A tyrosine near the amino terminus was the most distinctive residue of the site on the target, an assimilatory nitrite reductase subunit. Its ring lay in a strand, amid a nonpolar patch flanked by threonine-rich loops. The binder was a nanobody, numbered here sequentially along its chain rather than by an antibody scheme.

Target sequence: MTTHTSYSFVEAGTLQDYMPRLGKIVHIGQKEIAVFRLSDDRVFALNNQSPHKKGGPLCEGMISGHYLFDPLYDWKIDLTTGLVQAPDSGQVRTYPVLVEDNKVRIGFPAET

Starting nanobody sequence: EVQLVESGGGLVQAGGSLRLSCVASGIIIGDLELAWYRQPPGNERDWVATILLKNKQYADSVKGRFTVSRDNAKNTLYLQMNSLEPEDTATYYCWDNYDRIWGQGTLVTVSS

In silico complex, binder last:
């Protein structure tokens, strides 16, 4: 049997609440989400937890193009997939983001 | 298990059109966040287009020429590529952001 997973979207402010190339922490329930607005106004949402075994926040990382550089370990993370780029490896959970009518919404898997 | 299988690639002259398909199995694609990426020869995989619900986003390099869509009755993601240029030559992959899996890829070669 093929299963289908849906998203529950949570309001996360407006596009103006996010400065380009500057990360912002958004708290949704017990989750700490790092949100990044790119210069082209694409918006990405990730767990605010470095995939490095030592952990640490991601929100203060530098943005170049669609890449986020981990502020503590300088790992290069592709924001579009959440995948750490070679020569390092790892991944960060990403969440879908809808920007509609200047409103930012972040998607989370619906619980069953 | 979830699988994505791309098809529709081939050789086409500059200015031509192709439609790529990505058939999903093991999951109903419904409203999931799905995307197309491409990997030009000797280069890294680059983002092309994303569809989430009814929202569609495109890389600047393809905006106005490519259209992403999905047909839920066929459980298939499409990429309509018009006005192809030699720089569009690449292996095209579909990406399921929820399950974090790639398809196997389909090669598009655009000759001048």
């Amino acid at each position: 049997m093929t299963t289908h997973t849906s998203y529950s979207f949570v309001e996360a402010g407006t596009l103006q609440d996010y400065m380009p190339r500057l990360g912002k922490i958004v708290h949704i329930g017990q989750k700490e989400i790092a949100v990044f607005r790119l210069s082209d106004d694409r918006v990405f949402a990730l767990n605010n937890q470095s995939p490095h075994k030592k952990g640490g926040p991601l929100c203060e990382g530098m943005i170049s193009g669609h890449y986020l550089f981990d502020p503590l370990y300088d790992w290069k993370i592709d924001l579009t997939t959440g995948l750490v780029q070679a020569p390092d490896s790892g991944q960060v959970r990403t969440y879908p983001v809808l920007v509609e009518d200047n409103k930012v919404r972040i998607g989370f898997p619906a619980e069953t | 298990e979830v699988q994505l299988v791309e098809s529709g690639g081939g050789l086409v002259q500059a200015g031509g059109s192709l439609r790529l398909s990505c058939v999903a199995s093991g999951i109903i694609i419904g409203d999931l966040e799905l995307a197309w990426y491409r990997q030009p020869p000797g280069n890294e995989r680059d983002w092309v287009a994303t569809i989430l619900l009814k929202n569609k986003q495109y890389a600047d390099s393809v905006k106005g020429r490519f259209t992403v869509s999905r047909d839920n009755a066929k459980n298939t993601l499409y990429l309509q590529m018009n006005s192809l240029e030699p720089e569009d030559t690449a292996t095209y992959y579909c990406w399921d952001n929820y399950d974090r899996i790639w398809g196997q890829g389909t090669l598009v070669t655009v000759s001048s």

All structures and effects described here were computed by a predictive model, and real binding may differ. Each mutant was built on, and compared with, the best design so far, called the working design.

## Mutant 1: Y98N

The substitution Y98N removed a CDR3 tyrosine that rested against the target's Thr5, Tyr7 and Pro109. Predicted affinity decreased sharply, and the model could not place the mutant reliably. In this setting, a small amide probably could not replace the ring's broad contact.

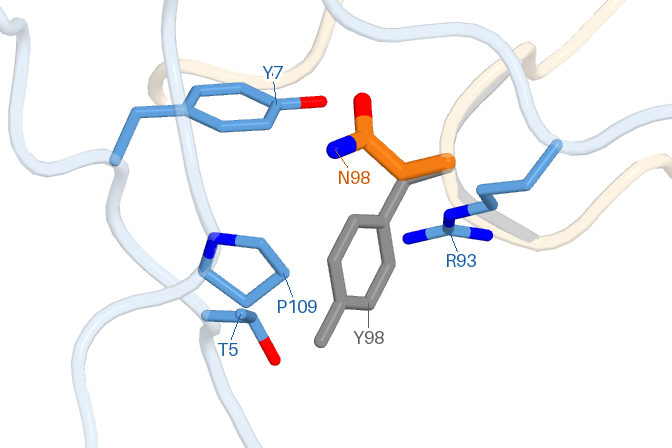
Y98N overlaid on the earlier pose near target Thr5, Tyr7 and Pro109, with the old side chain gray, the new one orange and target residues blue. Throughout, dashed lines are the polar contacts of just the one model drawn; only those that persist from model to model count as bonds in the text.

## Mutant 2: L52F

Leu52 of CDR2, which L52F replaced, sat among the target's Tyr7, Phe9, Pro96 and Leu98. The mutant was a poorer predicted binder, with an uncertain pose. Phenylalanine suited the nonpolar chemistry of this patch but may have been too bulky.

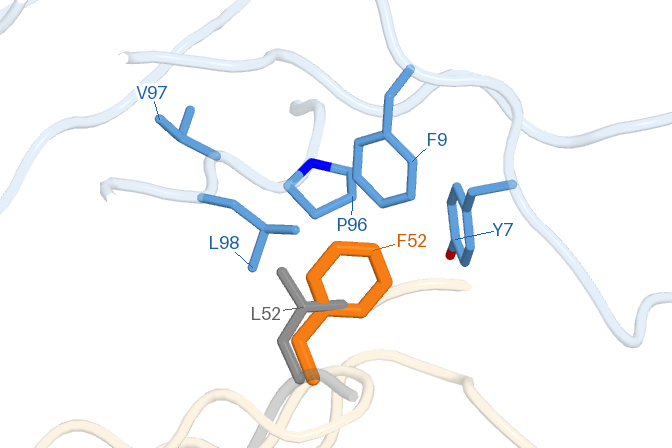
L52F beside target Tyr7, Phe9, Pro96 and Leu98.

## Mutant 3: I28Y and Y98N

Here Y98N was paired with I28Y, at a CDR1 isoleucine that touched the target's Thr2. The pair was predicted to impair binding severely, and no dependable pose emerged. Since Y98N had done likewise alone, little could be learned about I28Y.

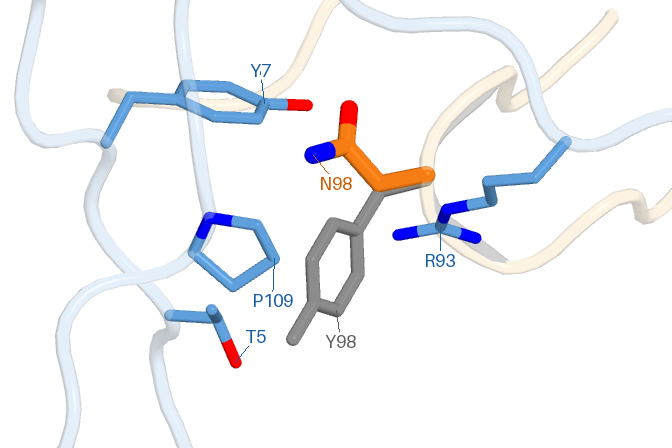
Y98N superimposed on the earlier pose, with target Thr5, Tyr7 and Pro109.

## Mutant 4: Y98F

Y98F removed only the hydroxyl from the binder ring lying against the target's Thr5, Tyr7 and Pro109. It was predicted to be harmless, without offering a gain, and was not kept. Phenylalanine retained all three contacts, suggesting that the hydroxyl had contributed little.

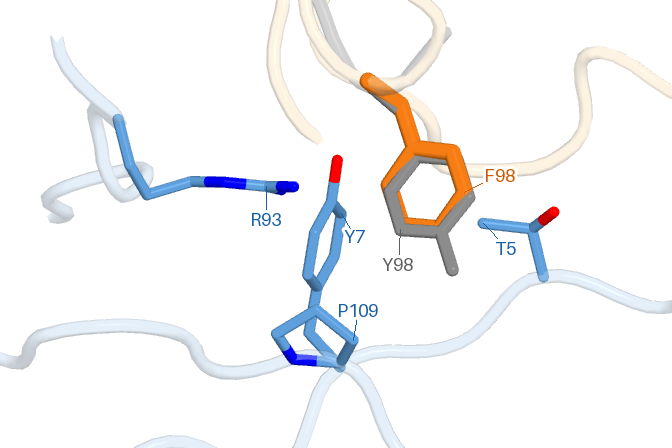
Y98F next to target Thr5, Tyr7 and Pro109.

## Mutant 5: I27R and L52V

I27R altered a CDR1 residue that only grazed the target's Thr2, while L52V shortened the leucine in the nonpolar patch. Together they were predicted to diminish binding. The pose was unresolved, and neither substitution could be singled out as the cause.

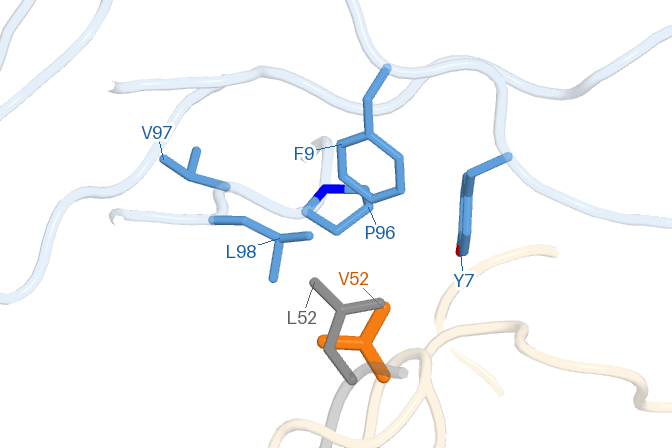
L52V with target Tyr7, Phe9, Pro96 and Leu98.

## Mutant 6: L52V and Y98N

L52V and Y98N shrank two binder side chains that both leaned on the target's Tyr7. The result was a far poorer predicted binder that could not be positioned with confidence. Y98N alone could account for this, leaving the role of valine open.

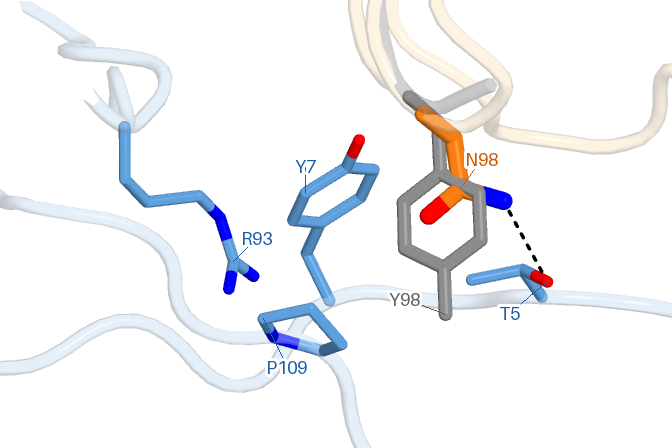
Y98N in the vicinity of target Thr5, Tyr7 and Pro109.

## Mutant 7: R100F

R100F replaced a CDR3 arginine that hydrogen-bonded to the target's Gln91 and Thr81 backbone. Predicted affinity was essentially unchanged, and the starting nanobody remained the working design. The new ring lay against target Leu83, Gln91 and Arg93, where packing apparently made up for the lost bonds.

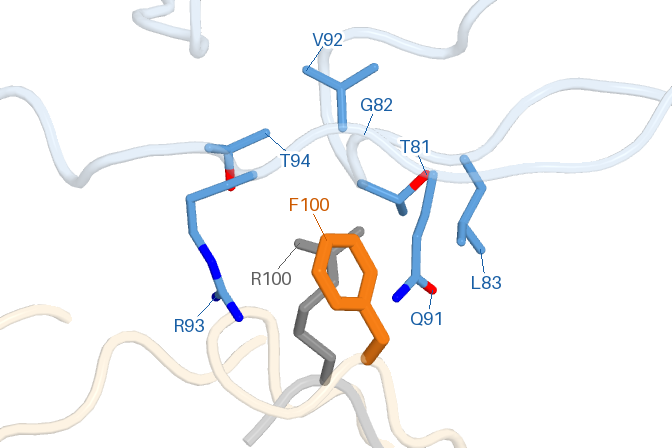
R100F among target Thr81, Leu83, Gln91 and Arg93.

## Mutant 8: E33Q and R100F

R100F was next combined with E33Q, which neutralized a CDR1 glutamate resting on the target's Pro96. Predicted affinity increased, and both substitutions entered the working design. The binder's Gln33 only brushed target Tyr7, Pro96 and Val97, while its Phe100 additionally reached target Gly82. Because R100F alone had been neutral, E33Q evidently mattered, by itself or in concert. Removing a charge beside nonpolar residues may have lowered the cost of shedding water.

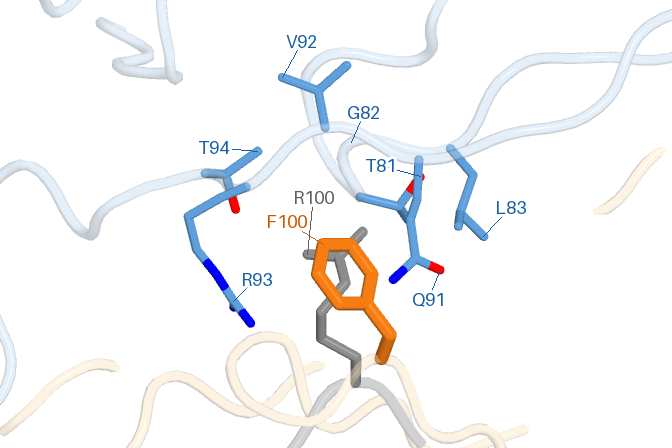
R100F with target Gly82, Leu83, Gln91 and Arg93.

## Mutant 9: L52F and L53E

L52F returned to the nonpolar patch alongside L53E, which changed a CDR2 leucine touching the target's Phe9. This combination was predicted to be very harmful, and its pose was unreliable. A carboxylate beside an aromatic ring may have compounded the crowding suspected for L52F.

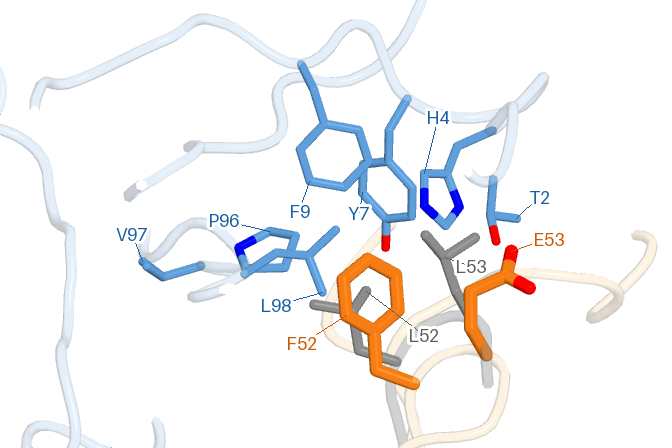
L52F and L53E near target Tyr7, Phe9, Pro96 and Leu98.

## Mutant 10: Y98I

By this stage the binder's Tyr98 touched target Pro109 and hydrogen-bonded through its backbone to target Arg93. Replacing it through Y98I was predicted to impair binding. Isoleucine kept both interactions and added contact with target Tyr7, so the contacts did not explain the decline.

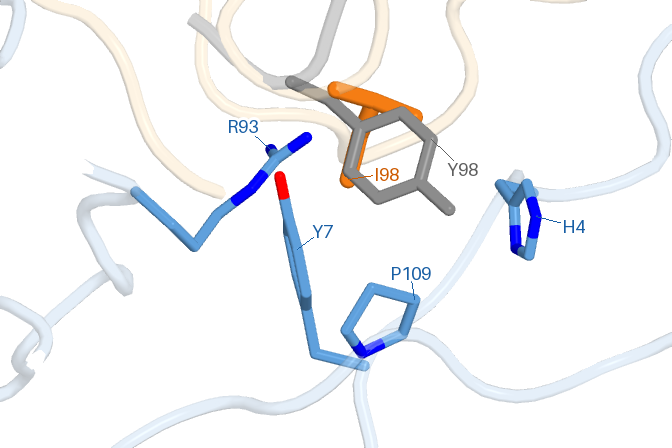
Y98I alongside target Tyr7, Arg93 and Pro109.

## Mutant 11: F100Y

F100Y added a hydroxyl to the binder ring seated against the target's Gly82, Leu83, Gln91 and Arg93. Predicted affinity decreased. Tyrosine formed hydrogen bonds to the backbone of target Val92 and Thr94 but no longer reached Gly82. The bonds perhaps failed to repay the cost of burying the hydroxyl and shifting the ring.

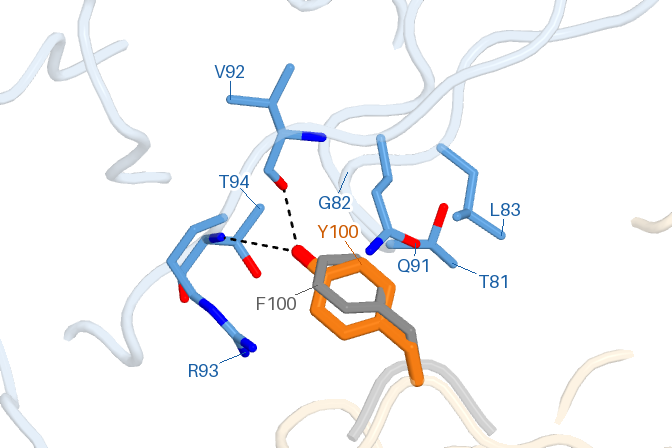
F100Y with target Gly82, Leu83, Val92 and Thr94.

## Mutant 12: Y98N

Y98N was now made in the presence of E33Q and R100F, where the tyrosine contacted target Pro109 and Arg93 but no longer Thr5 or Tyr7. It was predicted to improve binding and was carried forward. Asparagine kept the backbone bond to target Arg93 and formed hydrogen bonds with Thr5 and Tyr7. The reversal from mutant 1 suggested that the ring had become dispensable once its packing had lapsed, leaving room for a short polar side chain.

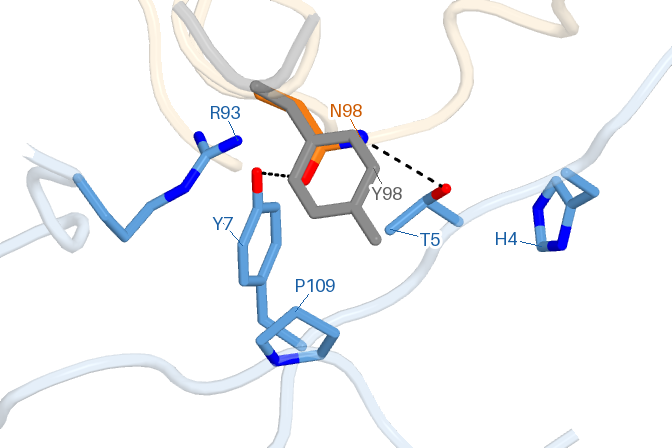
Y98N with target Thr5, Tyr7, Arg93 and Pro109.

## Mutant 13: F100Q

F100Q put a flexible amide in place of the ring that met the target's Gly82, Leu83, Gln91 and Arg93. It was predicted to diminish binding greatly. Glutamine made only glancing contacts, and the binder's Trp95 and Asn98 lost their hold on target Leu83 and Tyr7, respectively. It seemingly offered neither the packing of phenylalanine nor the hydrogen bonds of arginine.

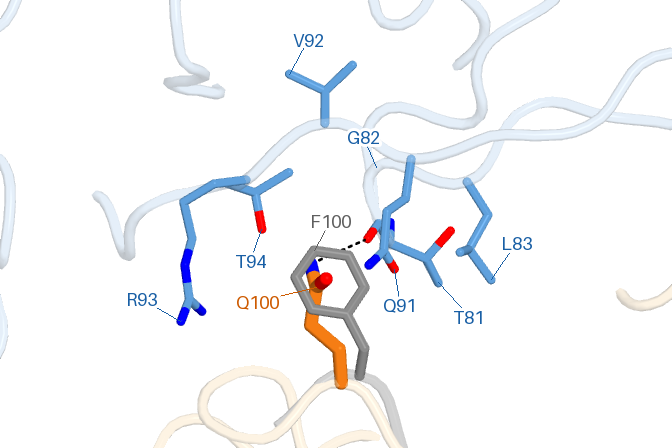
F100Q near target Thr81, Leu83, Gln91 and Arg93.

## Mutant 14: Q33Y and L53M

Q33Y and L53M changed the binder residues touching target Pro96 and Phe9, respectively. A large decrease in predicted affinity followed. Both new side chains kept those partners, but the binder's Leu32 and Asn98 parted from target Tyr7, and its Gly26 lost a backbone bond with target Thr3. Either substitution might have displaced the loops from the target's amino-terminal segment.

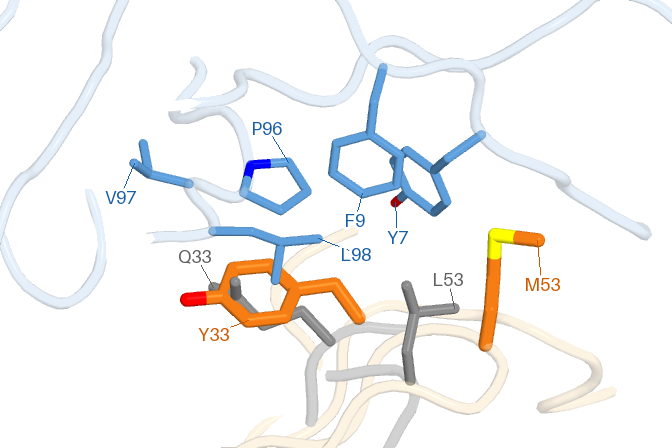
Q33Y and L53M beside target Tyr7, Phe9 and Pro96.

## Mutant 15: L52W

L52W introduced the largest side chain where the binder's leucine touched target Phe9, Pro96 and Leu98. This was predicted to be strongly harmful, and the model found no convincing pose. As with phenylalanine, the patch probably lacked room for a ring.

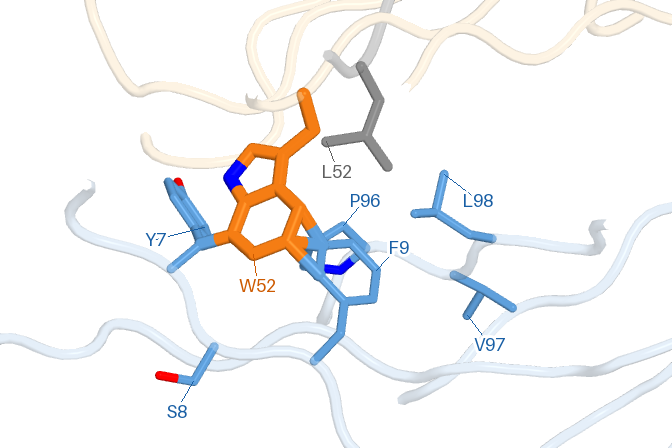
L52W with target Tyr7, Phe9, Pro96 and Leu98.

## Mutant 16: L52I and N97D

L52I reshaped the same leucine, while N97D charged a CDR3 asparagine that hydrogen-bonded to target Thr94 and, through its backbone, to Arg93. The mutant was a much poorer predicted binder of uncertain placement. Altered branching or a partly buried carboxylate could have been responsible, but neither was tested alone.

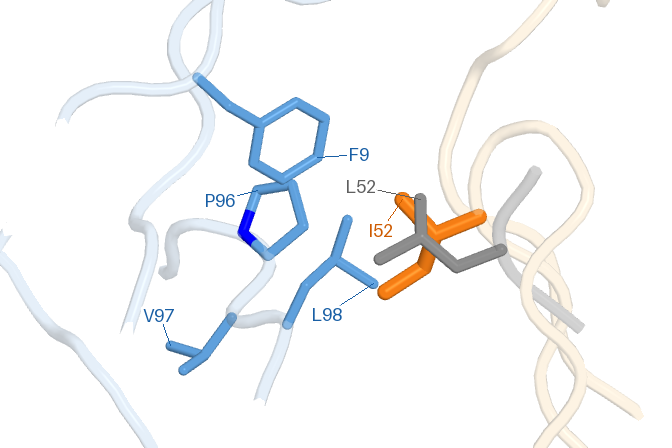
L52I next to target Phe9, Pro96 and Leu98.

## Mutant 17: I27R

I27R was made alone, at an isoleucine that lightly touched the target's Thr2 and Thr3. It was predicted to boost binding and joined the working design. Arginine found no persistent partner, but the binder's Gln33 backbone bonded to target Tyr7 and its Leu52 regained contact with that ring, while CDR1 gave up its backbone bonds with target Thr3. The benefit was probably indirect, arising from a repositioned loop.

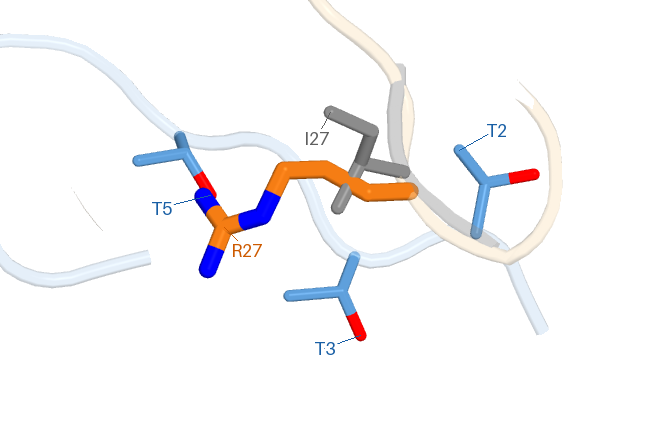
I27R near target Thr2, Thr3 and Thr5.

## Mutant 18: L52V and W95Y

L52V shortened the leucine contacting target Tyr7, Phe9, Pro96 and Leu98, and W95Y replaced a CDR3 tryptophan lying against target Thr81 and Leu83. Predicted affinity increased, and both were retained. Valine touched only target Tyr7 and Pro96, whereas tyrosine preserved the tryptophan's contacts and added a hydrogen bond to the Thr81 backbone. The binder's Asn97 traded its bond with target Thr94 for one with the Thr80 backbone, and its Asp31 bonded to target Ser6. The new bonds may have outweighed the lost packing, although the two substitutions could not be separated.

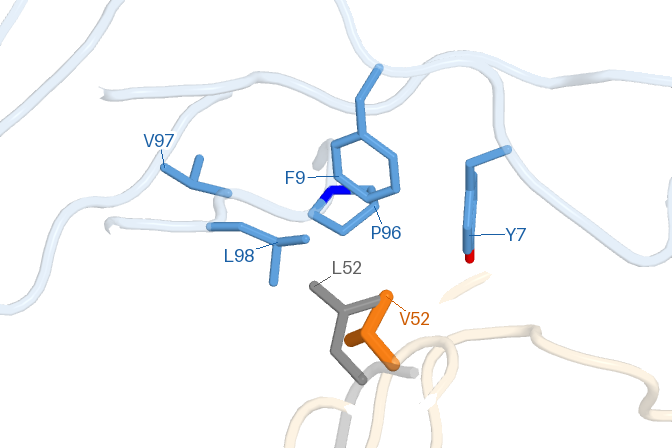
L52V facing target Tyr7, Phe9, Pro96 and Leu98.

## The resulting design and its site

Mutant 18 was the best design overall, carrying I27R, E33Q, L52V, W95Y, Y98N and R100F. It was a far better predicted binder than the starting nanobody, and its interface was modelled with confidence.

Final nanobody sequence: EVQLVESGGGLVQAGGSLRLSCVASGRIIGDLQLAWYRQPPGNERDWVATIVLKNKQYADSVKGRFTVSRDNAKNTLYLQMNSLEPEDTATYYCYDNNDFIWGQGTLVTVSS

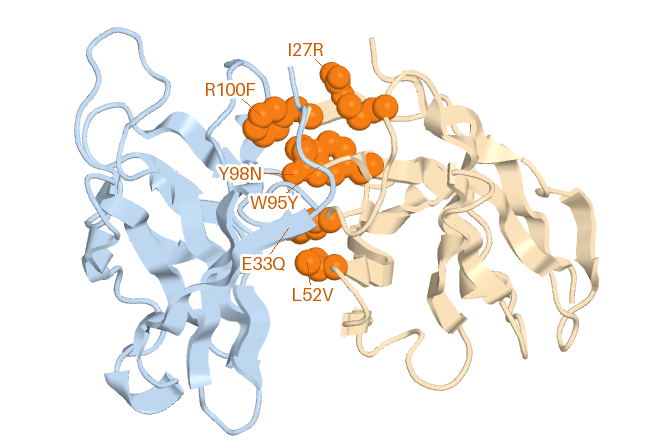
The final complex, with the target pale blue, the binder pale orange and side chains that differ from the start as orange spheres.

The predictions favored a binder that engaged three areas. Over the target's Tyr7, Phe9, Pro96 and Leu98, they favored modest aliphatic side chains, with leucine or, in the final context, valine at binder position 52, leucine at 53 and neutral glutamine at 33. Along the target's Thr80 to Leu83 and Gln91 to Arg93, they favored phenylalanine at binder position 100, with Tyr37, Tyr95 and Asn97 bonding to the target backbone. At the target's amino terminus, they favored polar partners, namely binder Asp31 and Asn98, with arginine at 27 on the periphery. Asparagine at 98 paid off only after positions 33 and 100 had changed; before that, the position appeared to need a ring.

The predictions disfavored aromatic bulk at binder position 52, isoleucine at 98, and tyrosine or glutamine in place of Phe100. New negative charges at 53 or 97, and tyrosine at 33, also looked unpromising, though each was seen only alongside another substitution.